# Editing a minibinder against an integron-associated effector binding protein

The target is an integron-associated effector binding protein domain-containing protein from Gammaproteobacteria.

Target sequence: MPAEIRAQLALLRNASSAFFSFDVAQSAGWFAQLSDCVESPAGGMGYHYGNPDQLANEGNLSLLRPEVLVYVPMEDGSMRFGAVEYIIAAADWPHVEPPEFMGQQLGYNPHLDIWALHVWIGIDNPAGIFADFNPEVSCEFAPEP

Starting binder sequence: MSLLELIESLFEEFEDIEDFEDFQRVVWEEFYEEVKKEGVSDEERFKLFFLFVKLARERRRRR

Modelled complex:
């Protein structure tokens, strides 16, 4: 991993303490539940909570203020911080090449028409810190919708 | 009533909320409670949220 990317991860981790409390993150602007609990055969993500001011980014990402925080439902009913997610709406990205952030090309999600990148700084992801799904995460404790 | 008409009606109802973040939260919560009665996929929810964010910011700029 390049030194620049390691430095960006360190900055993000140092700035992320509020994300580890679901209630604090909600009060700080990440209040909008955008999905039910998301999982796949490759592993899970959890619930996506958006910050409307960040989602209005017009194609510009901010390292320390991600668009989405991802929380995993736990057996005791608590919400465990798993990852941040950076998002650019495809309508805000007029270029042929995918956006790049933290040395990664953002992935295109054709269902949501967005470019996205997960960064697993809450729960370690054995599939990789930038992978979309985490095999250690599931929705097994998600309440019925 | 159309989804646009519903959003605008809720903007009017809650216009006295001064904090823009609180305004967005309250209006979105009321809007989504009405919309989900007809069934809404995660894909539709996300797209409706993007539309809502755009309209709320447009209204803020006009005030």

Every structure and every effect on binding described here comes from computational prediction, not from laboratory measurement.

## 1. F20->L

Does the binder edit F20->L gain or lose affinity compared with the starting design, our first reference?

Result: It loses a great deal of predicted affinity. Binder F20, in helix 2, only grazes target D53, and leucine makes no lasting contact. Hydrogen bonds from binder E21, Q24 and R45 disappear as other contacts form, so the ring may matter indirectly, by positioning its neighbors.

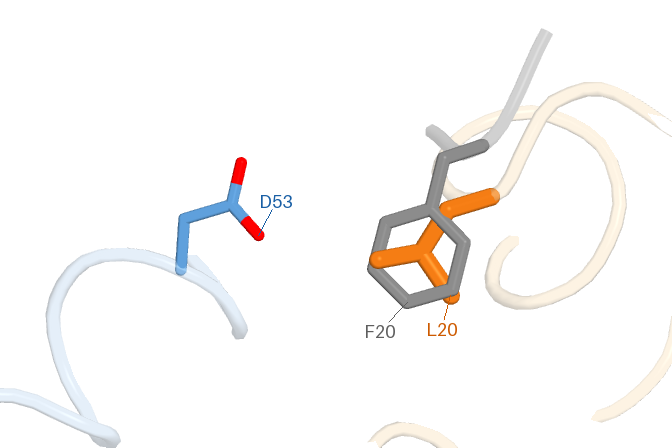
F20->L beside target D53, with the old side chain in gray, the new one in orange and the target residue in blue. Here and below, any dashes link polar atoms that lie close in one sampled model; the text follows the consensus of the predictions, so the two can differ.

## 2. R25->P

Is R25->P a gain, a loss or neutral for binding?

Result: A large predicted loss. Binder R25 rests against target F31, whereas the proline variant cannot be placed reliably on the target. Proline lacks the backbone hydrogen that a helix needs, and probably disturbs helix 2.

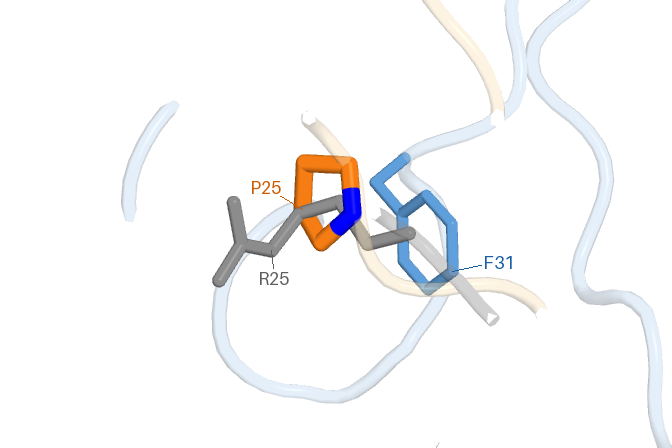
R25->P with target F31.

## 3. E21->D

Would E21->D strengthen the binder's grip?

Result: No, the modelled grip weakens. Binder E21, in helix 2, hydrogen bonds to the backbone of target G29. The shorter aspartate instead lies near target D53, which loses its salt bridge to binder R57. Repulsion between the negative charges is a plausible cause.

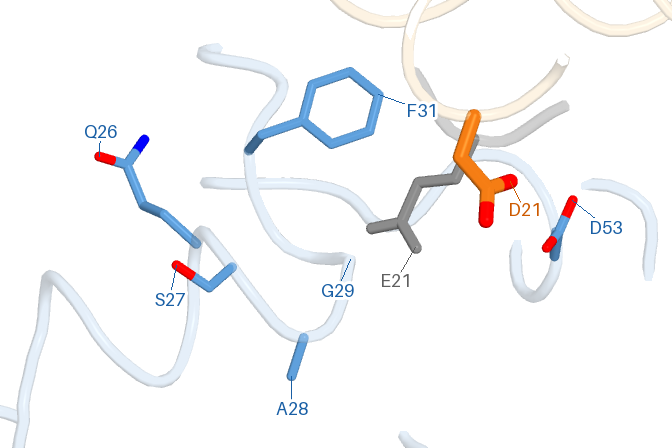
E21->D with target G29, F31 and D53.

## 4. R45->Y

What does R45->Y do to affinity?

Result: It lowers predicted affinity sharply. Binder R45, in helix 3, touches target L34 and hydrogen bonds to the backbone of target Q33. Tyrosine keeps only the L34 contact, and binder F46 loses target I87 and I114. Although helix 2 gains contacts, the new ring may unseat F46 next door.

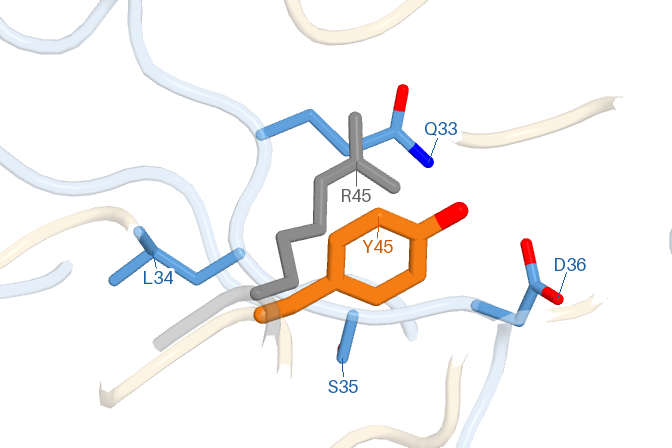
R45->Y along target Q33, L34, S35 and D36.

## 5. Q24->G + V35->M

Would passing over Q24->G + V35->M mean missing a better binder?

Result: No, predicted binding declines steeply. In the reference, binder Q24 touches target P52 and hydrogen bonds to target D53, while binder V35 has no stable target contact. The variant has no dependable placement. Glycine could loosen helix 2, but the effects of the two edits cannot be separated.

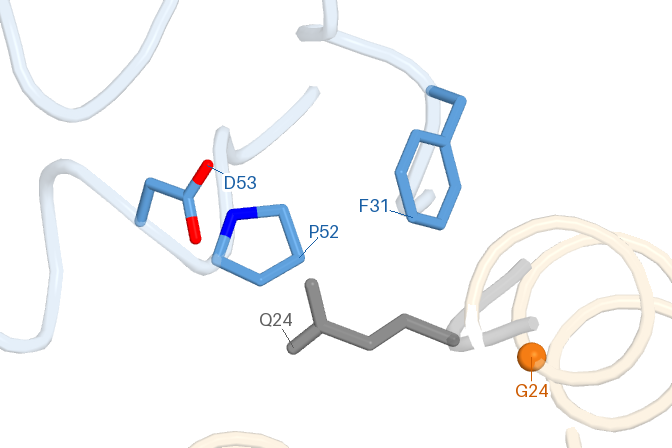
Q24->G with target F31, P52 and D53.

## 6. F46->R

Does F46->R leave binding intact?

Result: No, it impairs computed binding. From helix 3, binder F46 nestles among target L34, I87, L112 and I114. Arginine retains the leucines but loses the isoleucines. A flexible, charged side chain probably suits this hydrophobic patch less well than an aromatic ring.

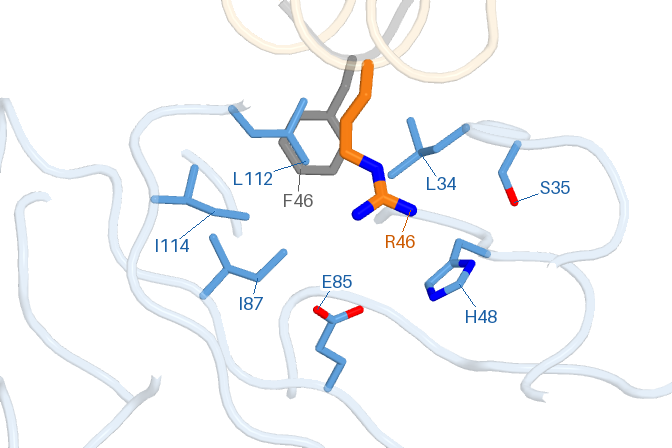
F46->R among target L34, H48, I87, L112 and I114.

## 7. R25->V

Does the R25->V variant gain or lose affinity against the reference?

Result: It loses heavily in the prediction. Valine still touches target F31, but the binder shifts. Its E21 and Q24 lose their hydrogen bonds, while its W28 reaches target A32 and Q33. Valine, like proline, favors helices less than arginine does, which suggests that this position helps hold helix 2 in shape.

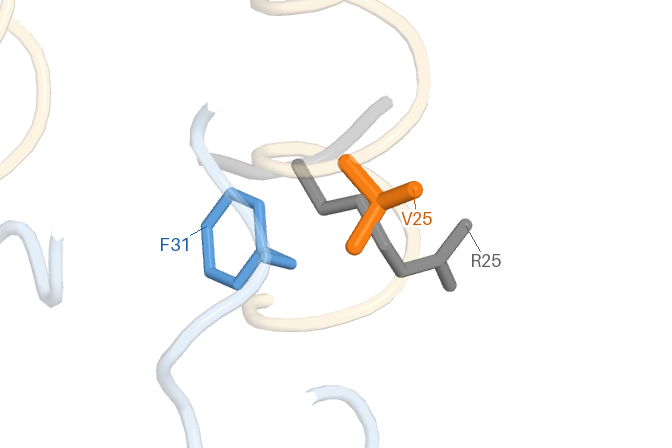
R25->V with target F31.

## 8. E21->N + K37->R

How should we label E21->N + K37->R: gain, loss or neutral?

Result: A predicted gain, and both edits enter the reference. Binder N21 gives up the bond to target G29 and brushes target F31 and D53. Binder position 37 makes no lasting contact before or after. Binder Q24 now meets target F31, and binder W28 engages target A32 and Q33, although binder Q24 and R45 lose hydrogen bonds.

Neutral asparagine may avoid the repulsion suspected for aspartate, but neither edit is tested alone. The same new Q24 and W28 contacts appear with R25->V, so they cannot by themselves explain the gain.

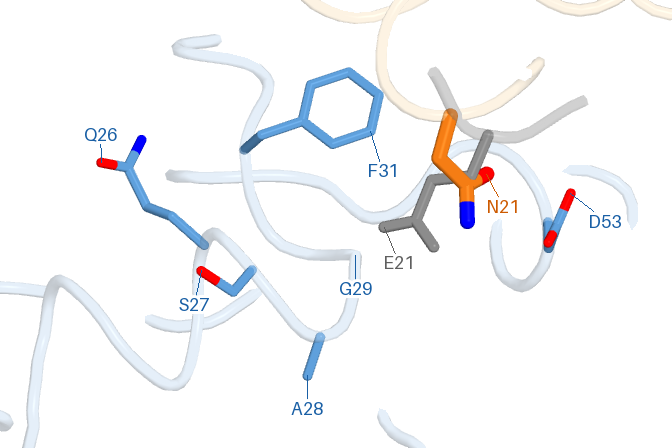
E21->N with target G29, F31 and D53.

## 9. F49->M

Would F49->M tighten the binder's hold on the target?

Result: Yes, predicted binding strengthens greatly, and the edit joins the reference. Binder F49, in helix 3, contacts target A32, L34, P52 and L55. Methionine keeps all but A32, while binder F46 picks up target H48 and binder V53 meets target A56. A slimmer, flexible hydrophobic side chain may let the helix settle more snugly.

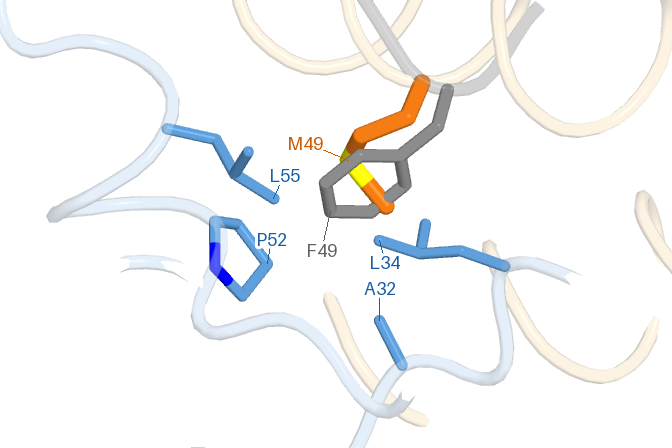
F49->M among target A32, L34, P52 and L55.

## 10. V53->I

What happens to affinity with V53->I?

Result: Predicted affinity is about unchanged, and the reference keeps V53. Both side chains reach from helix 3 to target P52. Isoleucine trades target A56 for L55, and binder F46 adds target I114. The site appears to tolerate a little more hydrophobic bulk without rewarding it.

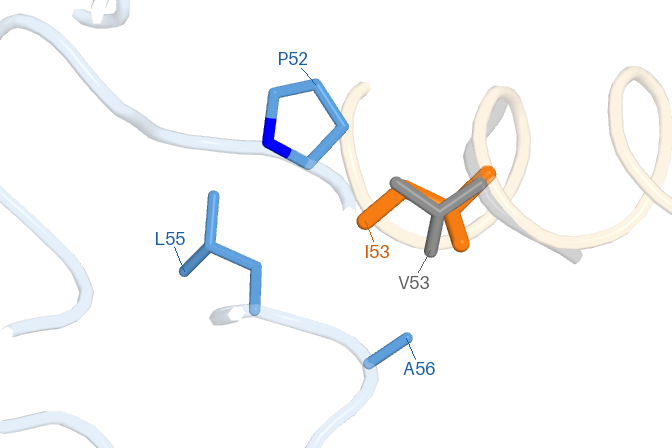
V53->I with target P52, L55 and A56.

## 11. Q24->I + D42->T

Does Q24->I + D42->T earn a place on a shortlist of better binders?

Result: No, modelled binding falls far below the reference. Binder I24 touches target F31 and P52 just as glutamine does. In helix 3, binder T42 keeps aspartate's hydrogen bond to the backbone of target D36 but no longer lies snugly against target S35 and D36. Binder M49 also loses target P52. Removing a like charge near target D36 is evidently not enough, though either edit could cause the decline.

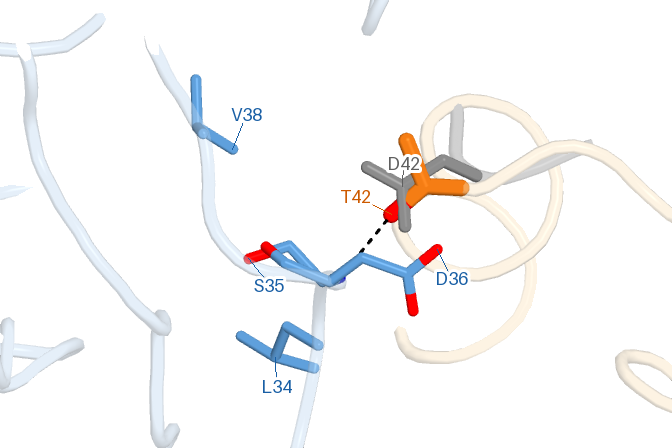
D42->T with target L34, S35, D36 and V38.

## 12. W28->H

Is binding preserved with W28->H?

Result: No, it is predicted to suffer badly. Like binder W28 in helix 2, histidine touches target A32 and hydrogen bonds to the backbone of target Q33, so these contacts do not explain the loss. Elsewhere, binder Y32 loses target L34 and binder F46 exchanges target H48 for I114. Tryptophan's larger ring may support the surrounding fit.

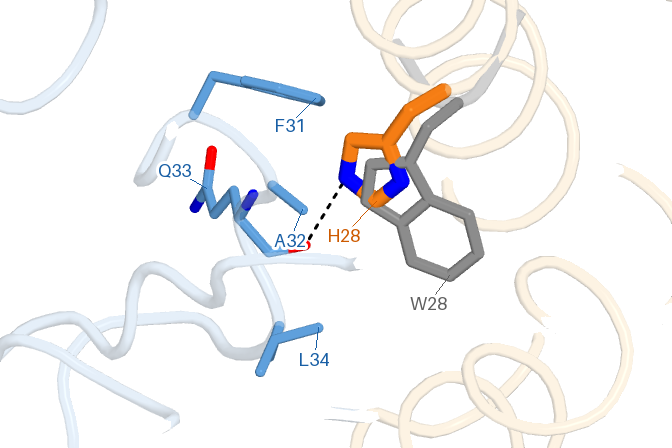
W28->H with target F31, A32, Q33 and L34.

## 13. K36->I

Is affinity gained or lost with K36->I?

Result: Much of the predicted affinity is lost. Binder K36, in helix 2, forms a salt bridge with target D36 and leans on target P145. Isoleucine does neither, and binder Y32 also lets go of target L34 and S35. A long, positive side chain seems to secure this part of the helix to the acidic target loop.

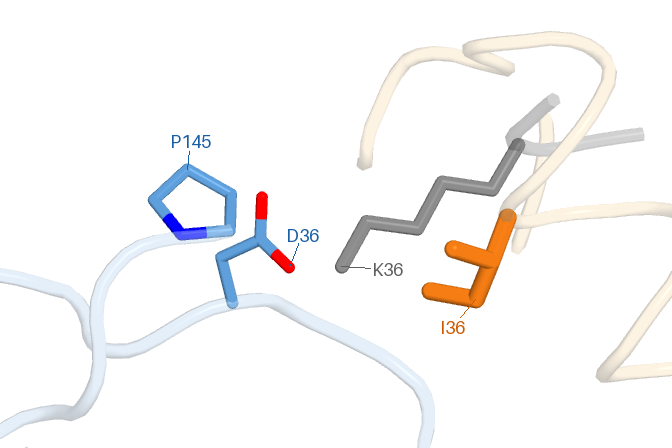
K36->I with target D36 and P145.

## 14. Y32->V + E33->Y

Does Y32->V + E33->Y count as gain, loss or neutral?

Result: A large computed loss. Binder Y32, in helix 2, lies across target Q33 and L34 and hydrogen bonds to the backbone of target S35. Valine only skims target Q33, while binder position 33 has no lasting contact in either form. The contacts point toward the missing Y32, but this pair alone cannot establish that.

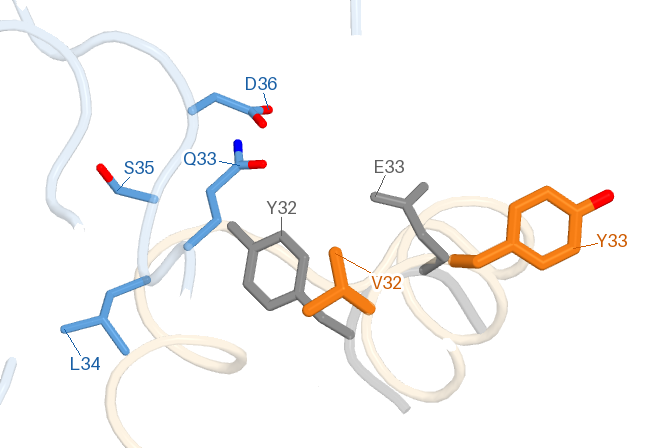
Y32->V + E33->Y with target Q33, L34, S35 and D36.

## 15. E43->Q

Would E43->Q give the binder a firmer grip?

Result: No, predicted binding stays roughly where it is, and the reference keeps E43. This helix 3 glutamate touches target L112, and glutamine adds target H111. The negative charge appears dispensable, and an extra contact need not bring a benefit.

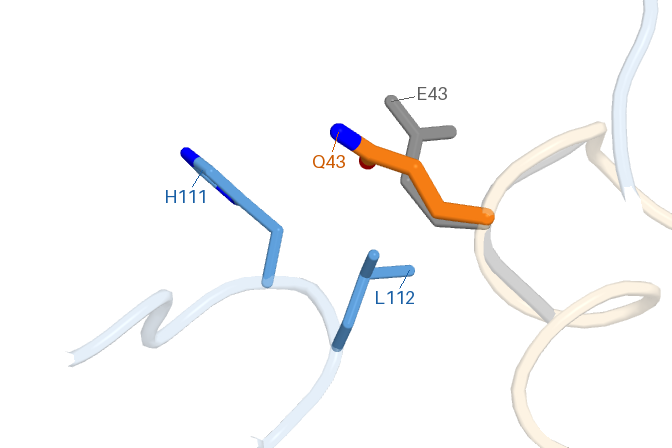
E43->Q with target H111 and L112.

## 16. Y32->V

What does Y32->V do to affinity on its own?

Result: It lowers predicted affinity greatly. Valine again scarcely reaches target Q33 and misses target L34 and S35, and binder K36 again loses target P145. This edit is therefore sufficient for a large loss without E33->Y, probably because valine lacks tyrosine's reach, flat ring and hydroxyl group.

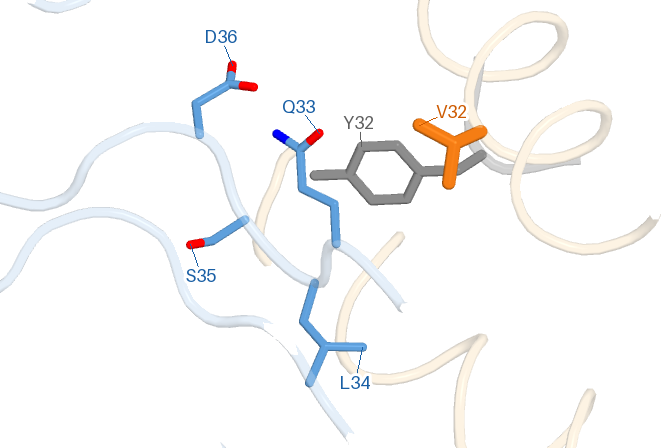
Y32->V with target Q33, L34, S35 and D36.

## 17. F50->Y + R57->P

If we are collecting better binders, does F50->Y + R57->P belong among them?

Result: No, expected binding drops sharply. In helix 3, binder F50 contacts target L55, A89 and I114, and tyrosine loses I114. Binder R57 forms a salt bridge with target D53 and touches target A56, and proline does neither. A hydroxyl in a hydrophobic patch, the missing salt bridge or a distorted helix could each contribute, and the pair does not tell us which.

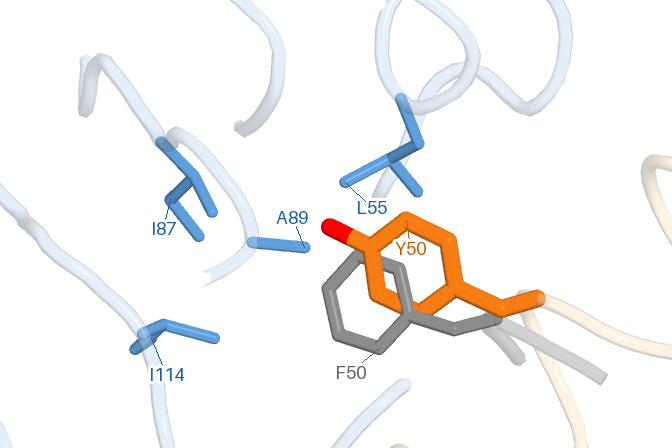
F50->Y among target L55, I87, A89 and I114.

## What does this target want from a binder?

The best design carries E21->N + K37->R + F49->M. Its interface is modelled with confidence, and it is predicted to bind far better than the starting design.

Final binder sequence: MSLLELIESLFEEFEDIEDFNDFQRVVWEEFYEEVKREGVSDEERFKLMFLFVKLARERRRRR

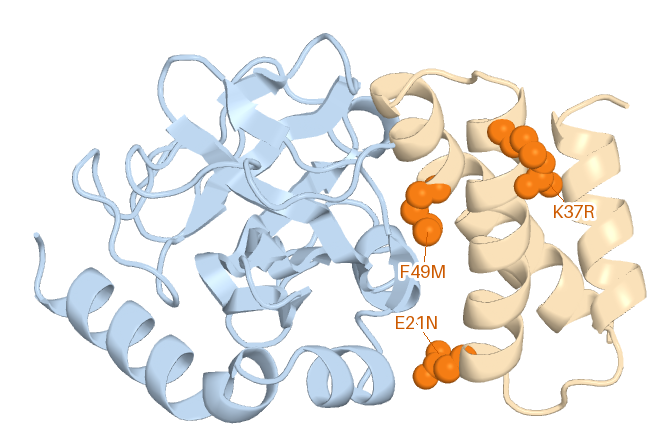
The final complex, with the target in pale blue, the binder in pale orange and the side chains that differ from the start as orange spheres.

The predictions favor a hydrophobic face on binder helix 3. Its F46 sits among target L34, H48, I87 and L112, and its F50 against target L55, A89 and I114. At binder position 49, facing target L34, P52 and L55, flexible methionine is strongly preferred to phenylalanine. Binder position 53 accepts valine or isoleucine, and position 43 glutamate or glutamine.

On helix 2, they favor large aromatic residues that can hydrogen bond to the target's backbone, with binder W28 at target Q33 and binder Y32 at target S35. Around this core, positive side chains meet the target's acids: binder K36 and R45 pair with target D36, and binder R57 with target D53. Neutral asparagine is favored at binder position 21, at least together with R37.

The predictions argue against aspartate at binder position 21, arginine at 46, tyrosine at 45, proline or valine at 25, and the smaller or shorter replacements tried at 28, 32 and 36. They also favor keeping binder F20, which shows that a residue can matter while hardly meeting the target.